User: The target is a thioesterase domain-containing protein.

Target sequence: MSTISDHAAAHSRALLEHAYQRYCGLEMLEQSPGQCTCRLTVNADIDNLSQTLHGGVIYSMLDVTSMLATLPLLGPDEYALTNSFNTLLLSATPRDTEVLFHAKVIRDGRNLMFTQAEAWRVNADGSQTRIASAQLSKFRLKREW

Starting minibinder: ESEEEREAKKFLKFLFSDDEEVREQAVKEFNGNILQNALQYYALQFSDEEWDIFDKLIELMLQ

A model of the two together, with the target as the first chain:
């Protein structure tokens, strides 16, 4: 049994099972309140013309991993709306390479939540290289629907 | 240091000031661009107190 509330677990499953995440092959490795790690393997469906991981996929999976870190901190009547996403792409990642996405909630405010996220490729020798970083902020809002 | 970075730095200096009139100036000049730049360039450097002040500003904006 996870320490994650039922509503957060259900929302997290729905997010991970959405068509785009499934297409990109994203898997969640671990999740706790304010933290999340996901992975994918670069293939021809998600690379670019240079046969390296598409930057747009990196942006998207950083955002998804950040939300997965955030969901367990939200009450059942709350949602988070991303108002700022800043990222740097640092290195290219070839096909057949495993990529890890890590997100951590740095500030869990009543109104503003701030997360830091990073992507790392796993090199053939087992070392890891950071390929992207991101900072995201989200408004914590009350659902009326 | 870019102009956006300088502007955000000045805004935060005013927002975190002990002087009420200086803080009021920051609140009057607050906007979405300054919010984004302040978060981008300085959020990792905020103390807990500075973060609480910033969060309160967001509360006022959302009203």
């Amino acid at each position: 049994m996870s320490t994650i509330s039922d509503h957060a677990a259900a929302h997290s499953r729905a997010l991970l099972e959405h068509a785009y995440q499934r297409y990109c092959g994203l898997e969640m490795l671990e999740q706790s309140p304010g933290q999340c790690t996901c992975r994918l393997t670069v293939n021809a469906d998600i690379d670019n013309l240079s046969q390296t991981l598409h930057g747009g996929v990196i942006y998207s999976m950083l955002d998804v991993t950040s939300m997965l870190a955030t969901l367990p901190l939200l009450g059942p009547d709350e949602y988070a709306l991303t108002n700022s996403f800043n990222t740097l792409l640092l290195s290219a990642t070839p096909r057949d390479t495993e990529v890890l996405f890590h997100a951590k909630v740095i500030r869990d405010g009543r109104n503003l939540m701030f997360t830091q996220a990073e992507a790392w490729r796993v090199n053939a020798d087992g070392s890891q290289t950071r390929i992207a970083s991101a900072q995201l902020s989200k408004f914590r809002l009350k659902r009326e629907w | 240091e870019s102009e956006e970075e300088r502007e955000a730095k000045k805004f935060l200096k005013f927002l975190f000031s002990d002087d009420e009139e200086v803080r009021e100036q920051a609140v009057k000049e607050f906007n979405g661009n300054i919010l984004q730049n302040a978060l981008q360039y300085y959020a990792l450097q905020f103390s807990d107190e500075e973060w609480d002040i910033f969060d309160k500003l967001i509360e006022l904006m959302l009203q």

All structures and binding outcomes here are computed predictions, and none has been measured. What does D55F do to the binder?

Reply: D55F is a predicted loss. The binder's Asp55, on helix 4, rests against target Gly109 and Asn111, and hydrogen-bonds to the Asn111 side chain and the backbone of Asn111 and Leu112. A phenyl ring cannot make those bonds, which may explain the loss, though the variant cannot be placed reliably on the target. The starting design remains the reference, the best so far.

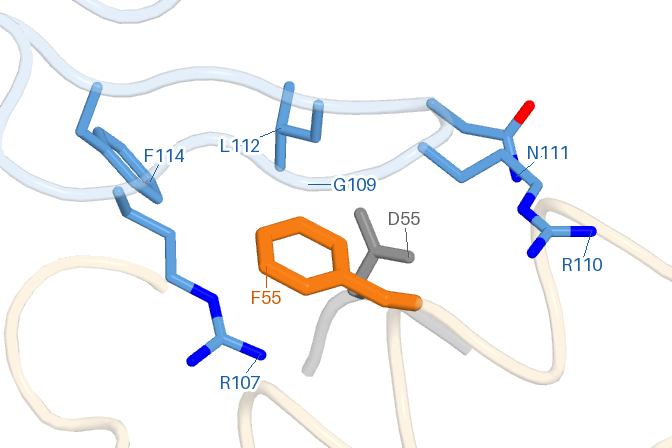
D55F is shown near target Gly109, Asn111 and Leu112, with the old side chain gray, the new one orange and target residues blue. Dashes in these pictures mark polar contacts in a single prediction; a bond that most other predictions lack is treated as absent in the text.

User: What about L39P/M61F?

Reply: The pair is predicted to be damaging and is dropped. In the reference, binder Leu39 on helix 3 lies against target Phe114, and binder Met61 on helix 4 against target Phe139. The variant's position is uncertain. Proline tends to disrupt helices, but either swap could be responsible.

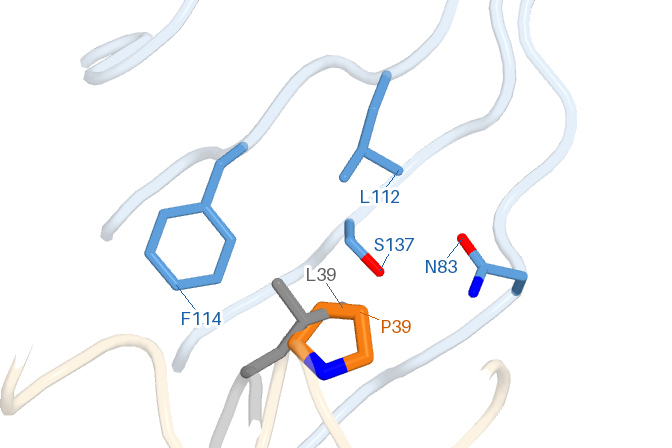
L39P is overlaid on the earlier design's pose near target Leu112 and Phe114.

User: How does Q40N fare?

Reply: It is predicted to be tolerated, with no clear change, so the reference stays. The shorter amide on helix 3 still meets target Asn86, and a backbone hydrogen bond to target Gln135 appears without evident benefit.

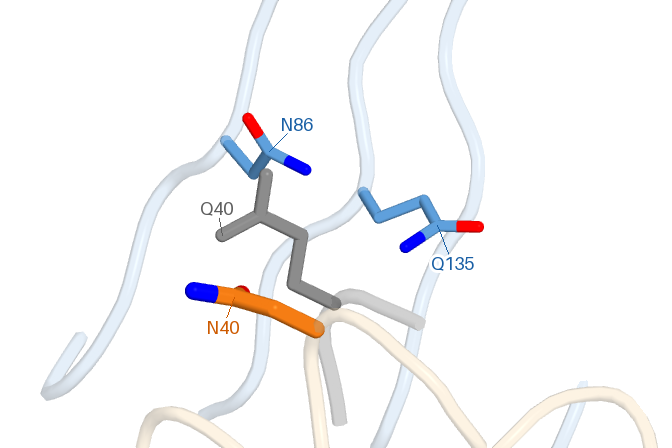
Q40N is shown beside target Asn86 and Gln135.

User: And D55Y?

Reply: D55Y is inferior by the score and is set aside. No dependable binding arrangement emerges. Despite its hydroxyl, tyrosine probably cannot reproduce the hydrogen bonds that the compact aspartate makes around target Asn111.

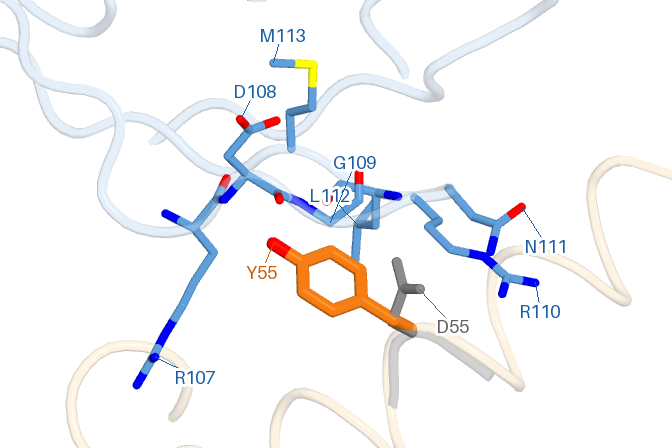
D55Y is overlaid on the earlier design's pose near target Gly109, Arg110, Asn111 and Leu112.

User: What happens with F54M/I58V?

Reply: This gives a large predicted gain and becomes the reference. Both swaps are on helix 4. Binder Phe54 rests on target Leu112, which methionine only grazes, while valine retains isoleucine's contacts with target Asn111, Leu112 and Phe139. Elsewhere, binder Asp55 now reaches target Arg110, binder Gln40 gains a backbone hydrogen bond to target Gln135, and binder Phe46 loses one to target Arg107. Smaller side chains may let the helix settle better against the target loop, but neither swap can be credited alone.

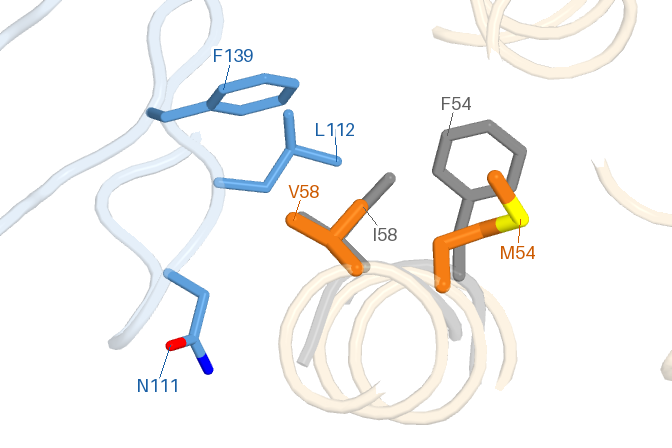
F54M/I58V is shown with target Asn111, Leu112 and Phe139.

User: On that reference, what does Q40K do?

Reply: The predicted effect is neutral, and Gln40 stays. Lysine keeps the contact with target Asn86 but loses the backbone bond to target Gln135, while binder Leu62 picks up target Leu141. That bond again seems to matter little.

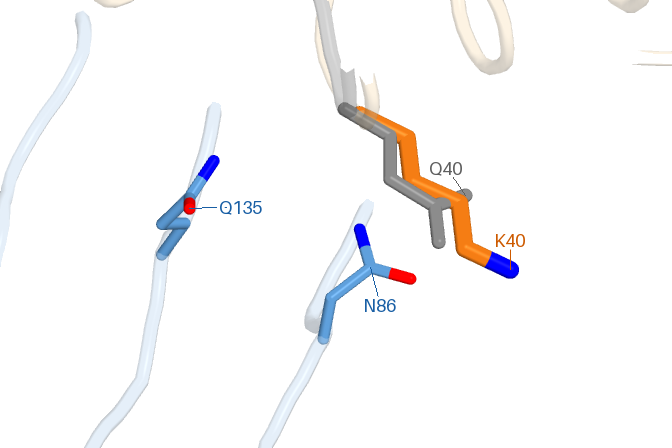
Q40K appears next to target Asn86 and Gln135.

User: How about D55R?

Reply: D55R is predicted to destabilize the complex severely and is discarded. Binder Asp55 now hydrogen-bonds to the target backbone at Arg110, Asn111 and Leu112, whereas the variant has no trustworthy placement. A long, positive side chain probably suits this loop poorly in place of a short hydrogen-bond acceptor.

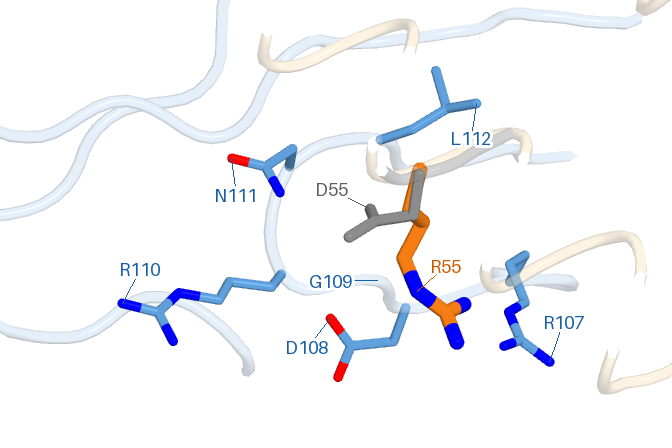
D55R is superimposed on the earlier design's pose near target Arg107, Arg110 and Asn111.

User: And D55E?

Reply: It brings a large predicted loss, so the binder keeps Asp55. Glutamate is modelled with the same contacts and hydrogen bonds along target Gly109 to Leu112, so these do not explain the result. Its extra methylene might strain the fit; negative charge alone appears insufficient.

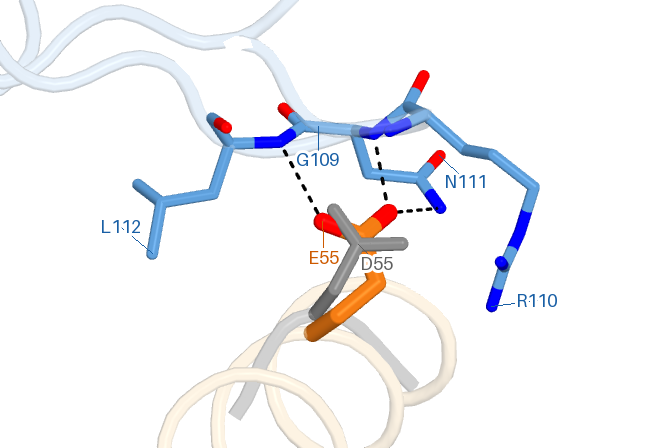
D55E is shown against target Gly109, Arg110, Asn111 and Leu112.

User: What does L62V do?

Reply: This variant is inferior by the score and is not kept. Near the end of helix 4, binder Leu62 touches target Phe139, while valine touches both Phe139 and Leu141. The contacts leave the loss unexplained, though valine generally favors helices less than leucine does.

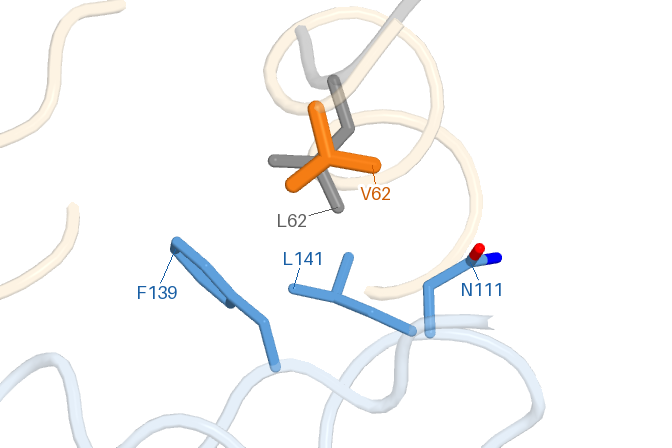
L62V is shown near target Asn111, Phe139 and Leu141.

User: What is the outcome for D48I?

Reply: D48I is predicted to be damaging, and the reference stands. Binder Asp48 on helix 4 forms a salt bridge with target Arg107. Isoleucine is uncharged and only brushes that arginine, so the missing charge pairing is the likely cost.

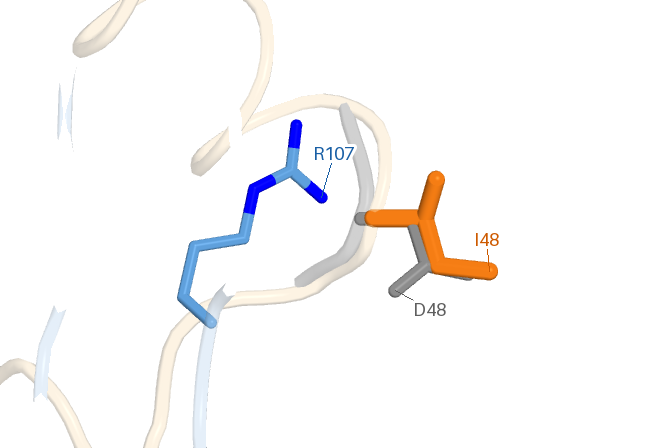
D48I is shown beside target Arg107.

User: And Q36L/D48T?

Reply: Together they give a large predicted loss, and neither is retained. On helix 3, binder Gln36 contacts target Ser84, while leucine contacts Asn83 instead. Binder Thr48 loses the salt bridge to target Arg107 and finds no lasting partner. Binder Leu35 also leaves target Phe139, as binder Leu62 gains target Leu141. The lost bridge plausibly contributes, as with D48I, but the swaps' shares cannot be separated.

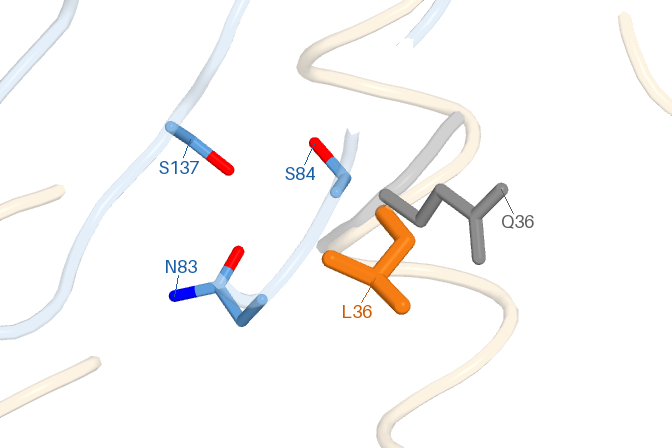
Q36L is shown with target Asn83, Ser84 and Ser137.

User: How does M54N compare?

Reply: It is far inferior by the score, so Met54 stays. That binder residue makes only glancing contact with target Leu112, yet the variant cannot be positioned with confidence. Since phenylalanine and methionine both support a modelled complex, a hydrophobic side chain here may help hold the binder's own helices together.

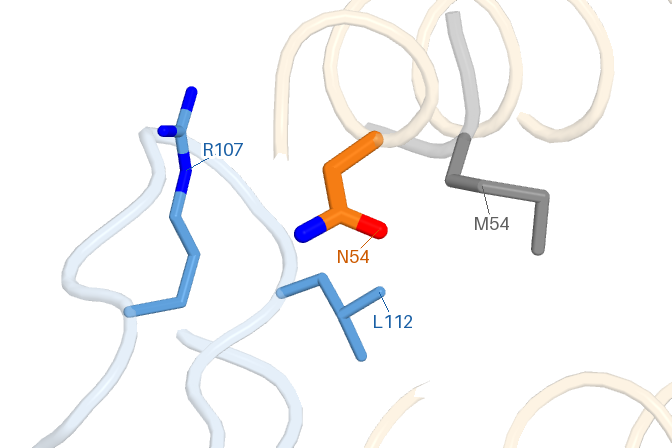
M54N is overlaid on the earlier design's pose near target Arg107 and Leu112.

User: What about Q36N?

Reply: Q36N is predicted to be advantageous and joins F54M/I58V in the reference. Where glutamine leans on target Ser84, asparagine hydrogen-bonds to target Asn83. The shorter amide may be better placed to pair with this polar part of the strand.

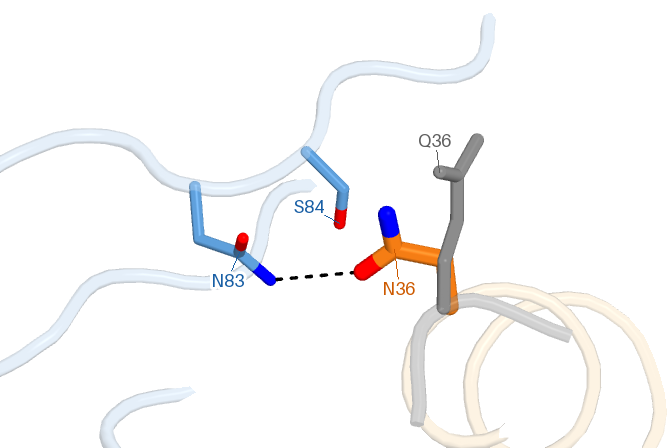
Q36N is shown beside target Asn83 and Ser84.

User: What does G32L do?

Reply: It is predicted to stabilize the complex and is carried into the reference. Binder Gly32 on helix 3 has no persistent target contact, whereas leucine lies against target Phe139. Binder Met61 loses its contact with that ring, and binder Asp52 gains a salt bridge to target Arg107. Covering the aromatic surface probably helps, and leucine may also steady the helix.

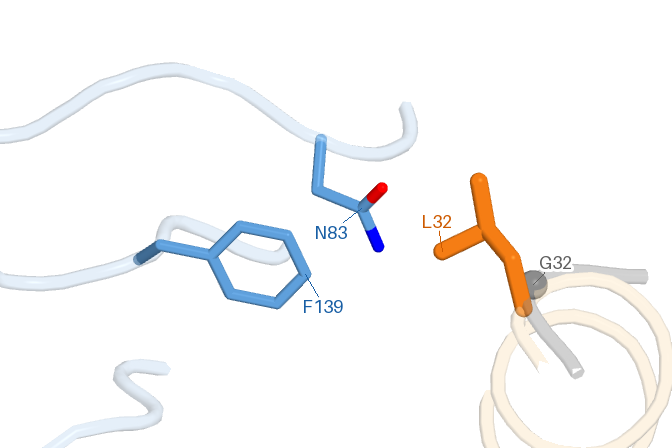
G32L is shown near target Asn83 and Phe139.

User: How does N36Q/L44G fare?

Reply: The combination is a predicted loss and is dropped. Binder Gln36 still hydrogen-bonds to target Asn83, now also to its backbone, but glycine gives up the contact between binder Leu44 and target Gln116. Binder Gln40 and Met61 regain target Gln135 and Phe139, respectively. Undoing Q36N and putting a flexible glycine in helix 3 could both contribute.

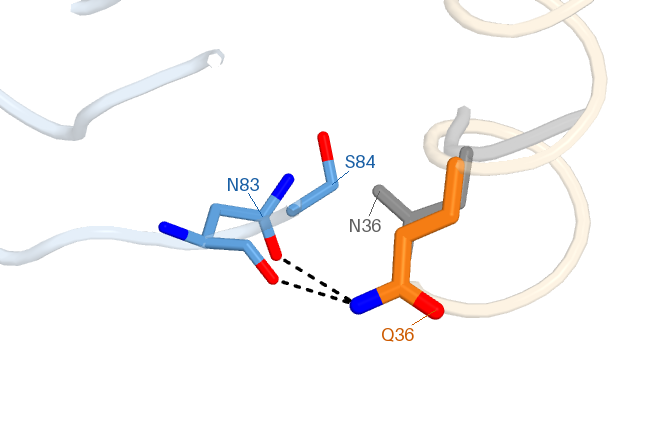
N36Q appears with target Asn83 and Ser84.

User: And L35F?

Reply: L35F is predicted to be tolerated, without a gain, so the reference is unchanged. This helix 3 position switches from target Phe139 to Leu112. Binder Leu39 loses target Phe114, and binder Leu62 moves from target Phe139 to Leu141, while binder Met61 and Gln40 recover target Phe139 and Gln135, respectively. These rearrangements may roughly cancel.

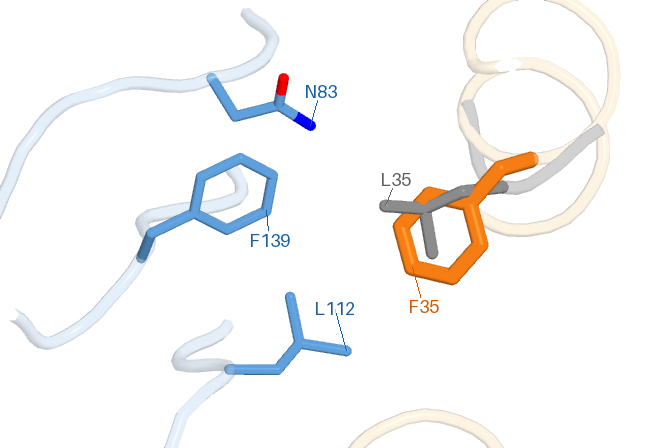
L35F is shown among target Asn83, Leu112 and Phe139.

User: What happens with W51F?

Reply: W51F is predicted to be highly damaging and is not adopted. Binder Trp51 on helix 4 nestles against target Arg107, Leu112 and Phe114; phenylalanine keeps these partners and adds Gly109. Binder Phe46 gains contacts with target Arg107 and Phe114, and binder Gln40 a hydrogen bond to target Asn86. However, binder Asp52 loses its bridge to target Arg107, and binder Leu62 leaves target Phe139. The larger indole may fill this site better and keep its neighbors in position.

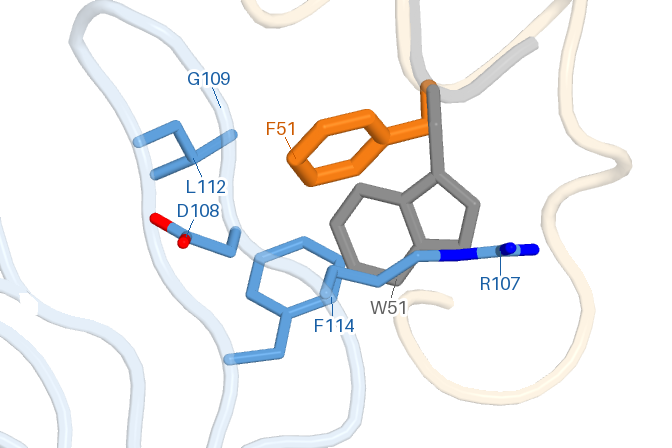
W51F is shown against target Arg107, Gly109, Leu112 and Phe114.

User: Which design is best overall?

Reply: The design carrying G32L/Q36N/F54M/I58V is far superior to the start by the score, and its interface is predicted with confidence.

Final sequence: ESEEEREAKKFLKFLFSDDEEVREQAVKEFNLNILNNALQYYALQFSDEEWDIMDKLVELMLQ

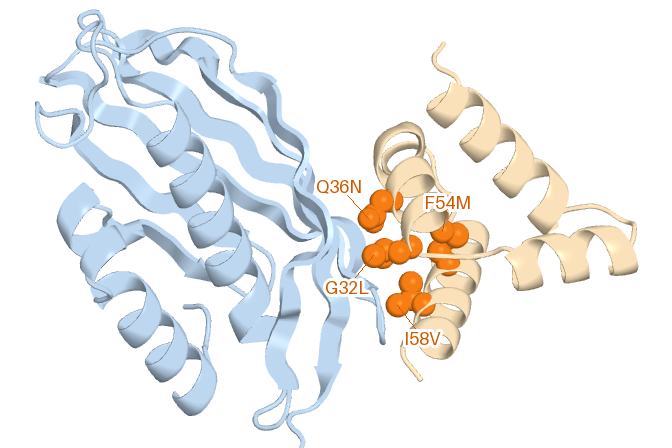
The whole final complex shows the target in pale blue and the binder in pale orange, with side chains that differ from the start as orange spheres.

User: What does this target want from a binder?

Reply: The predictions favor hydrophobic cover over the target's Leu112, Phe114 and Phe139, supplied by binder Leu32, Leu35, Leu39 and Ala43 on helix 3 and Trp51, Val58 and Leu62 on helix 4. Tryptophan is strongly preferred to phenylalanine at 51, and leucine is preferred to glycine at 32 and valine at 62. Binder Met54 and Val58 are favored as a pair.

Around that patch, they favor short polar side chains on the binder: Asp55 for the target backbone from Arg110 to Leu112, Asp48 alongside Asp52 for target Arg107, and Asn36 for target Asn83. Binder position 40 accepts glutamine, asparagine or lysine, and 35 accepts phenylalanine.

They argue against replacing the binder's Asp55, even with glutamate, removing the charge at 48, or putting a small polar residue such as asparagine at 54. Proline at 39 and glycine at 44 are also suspect, although each appears only together with another swap.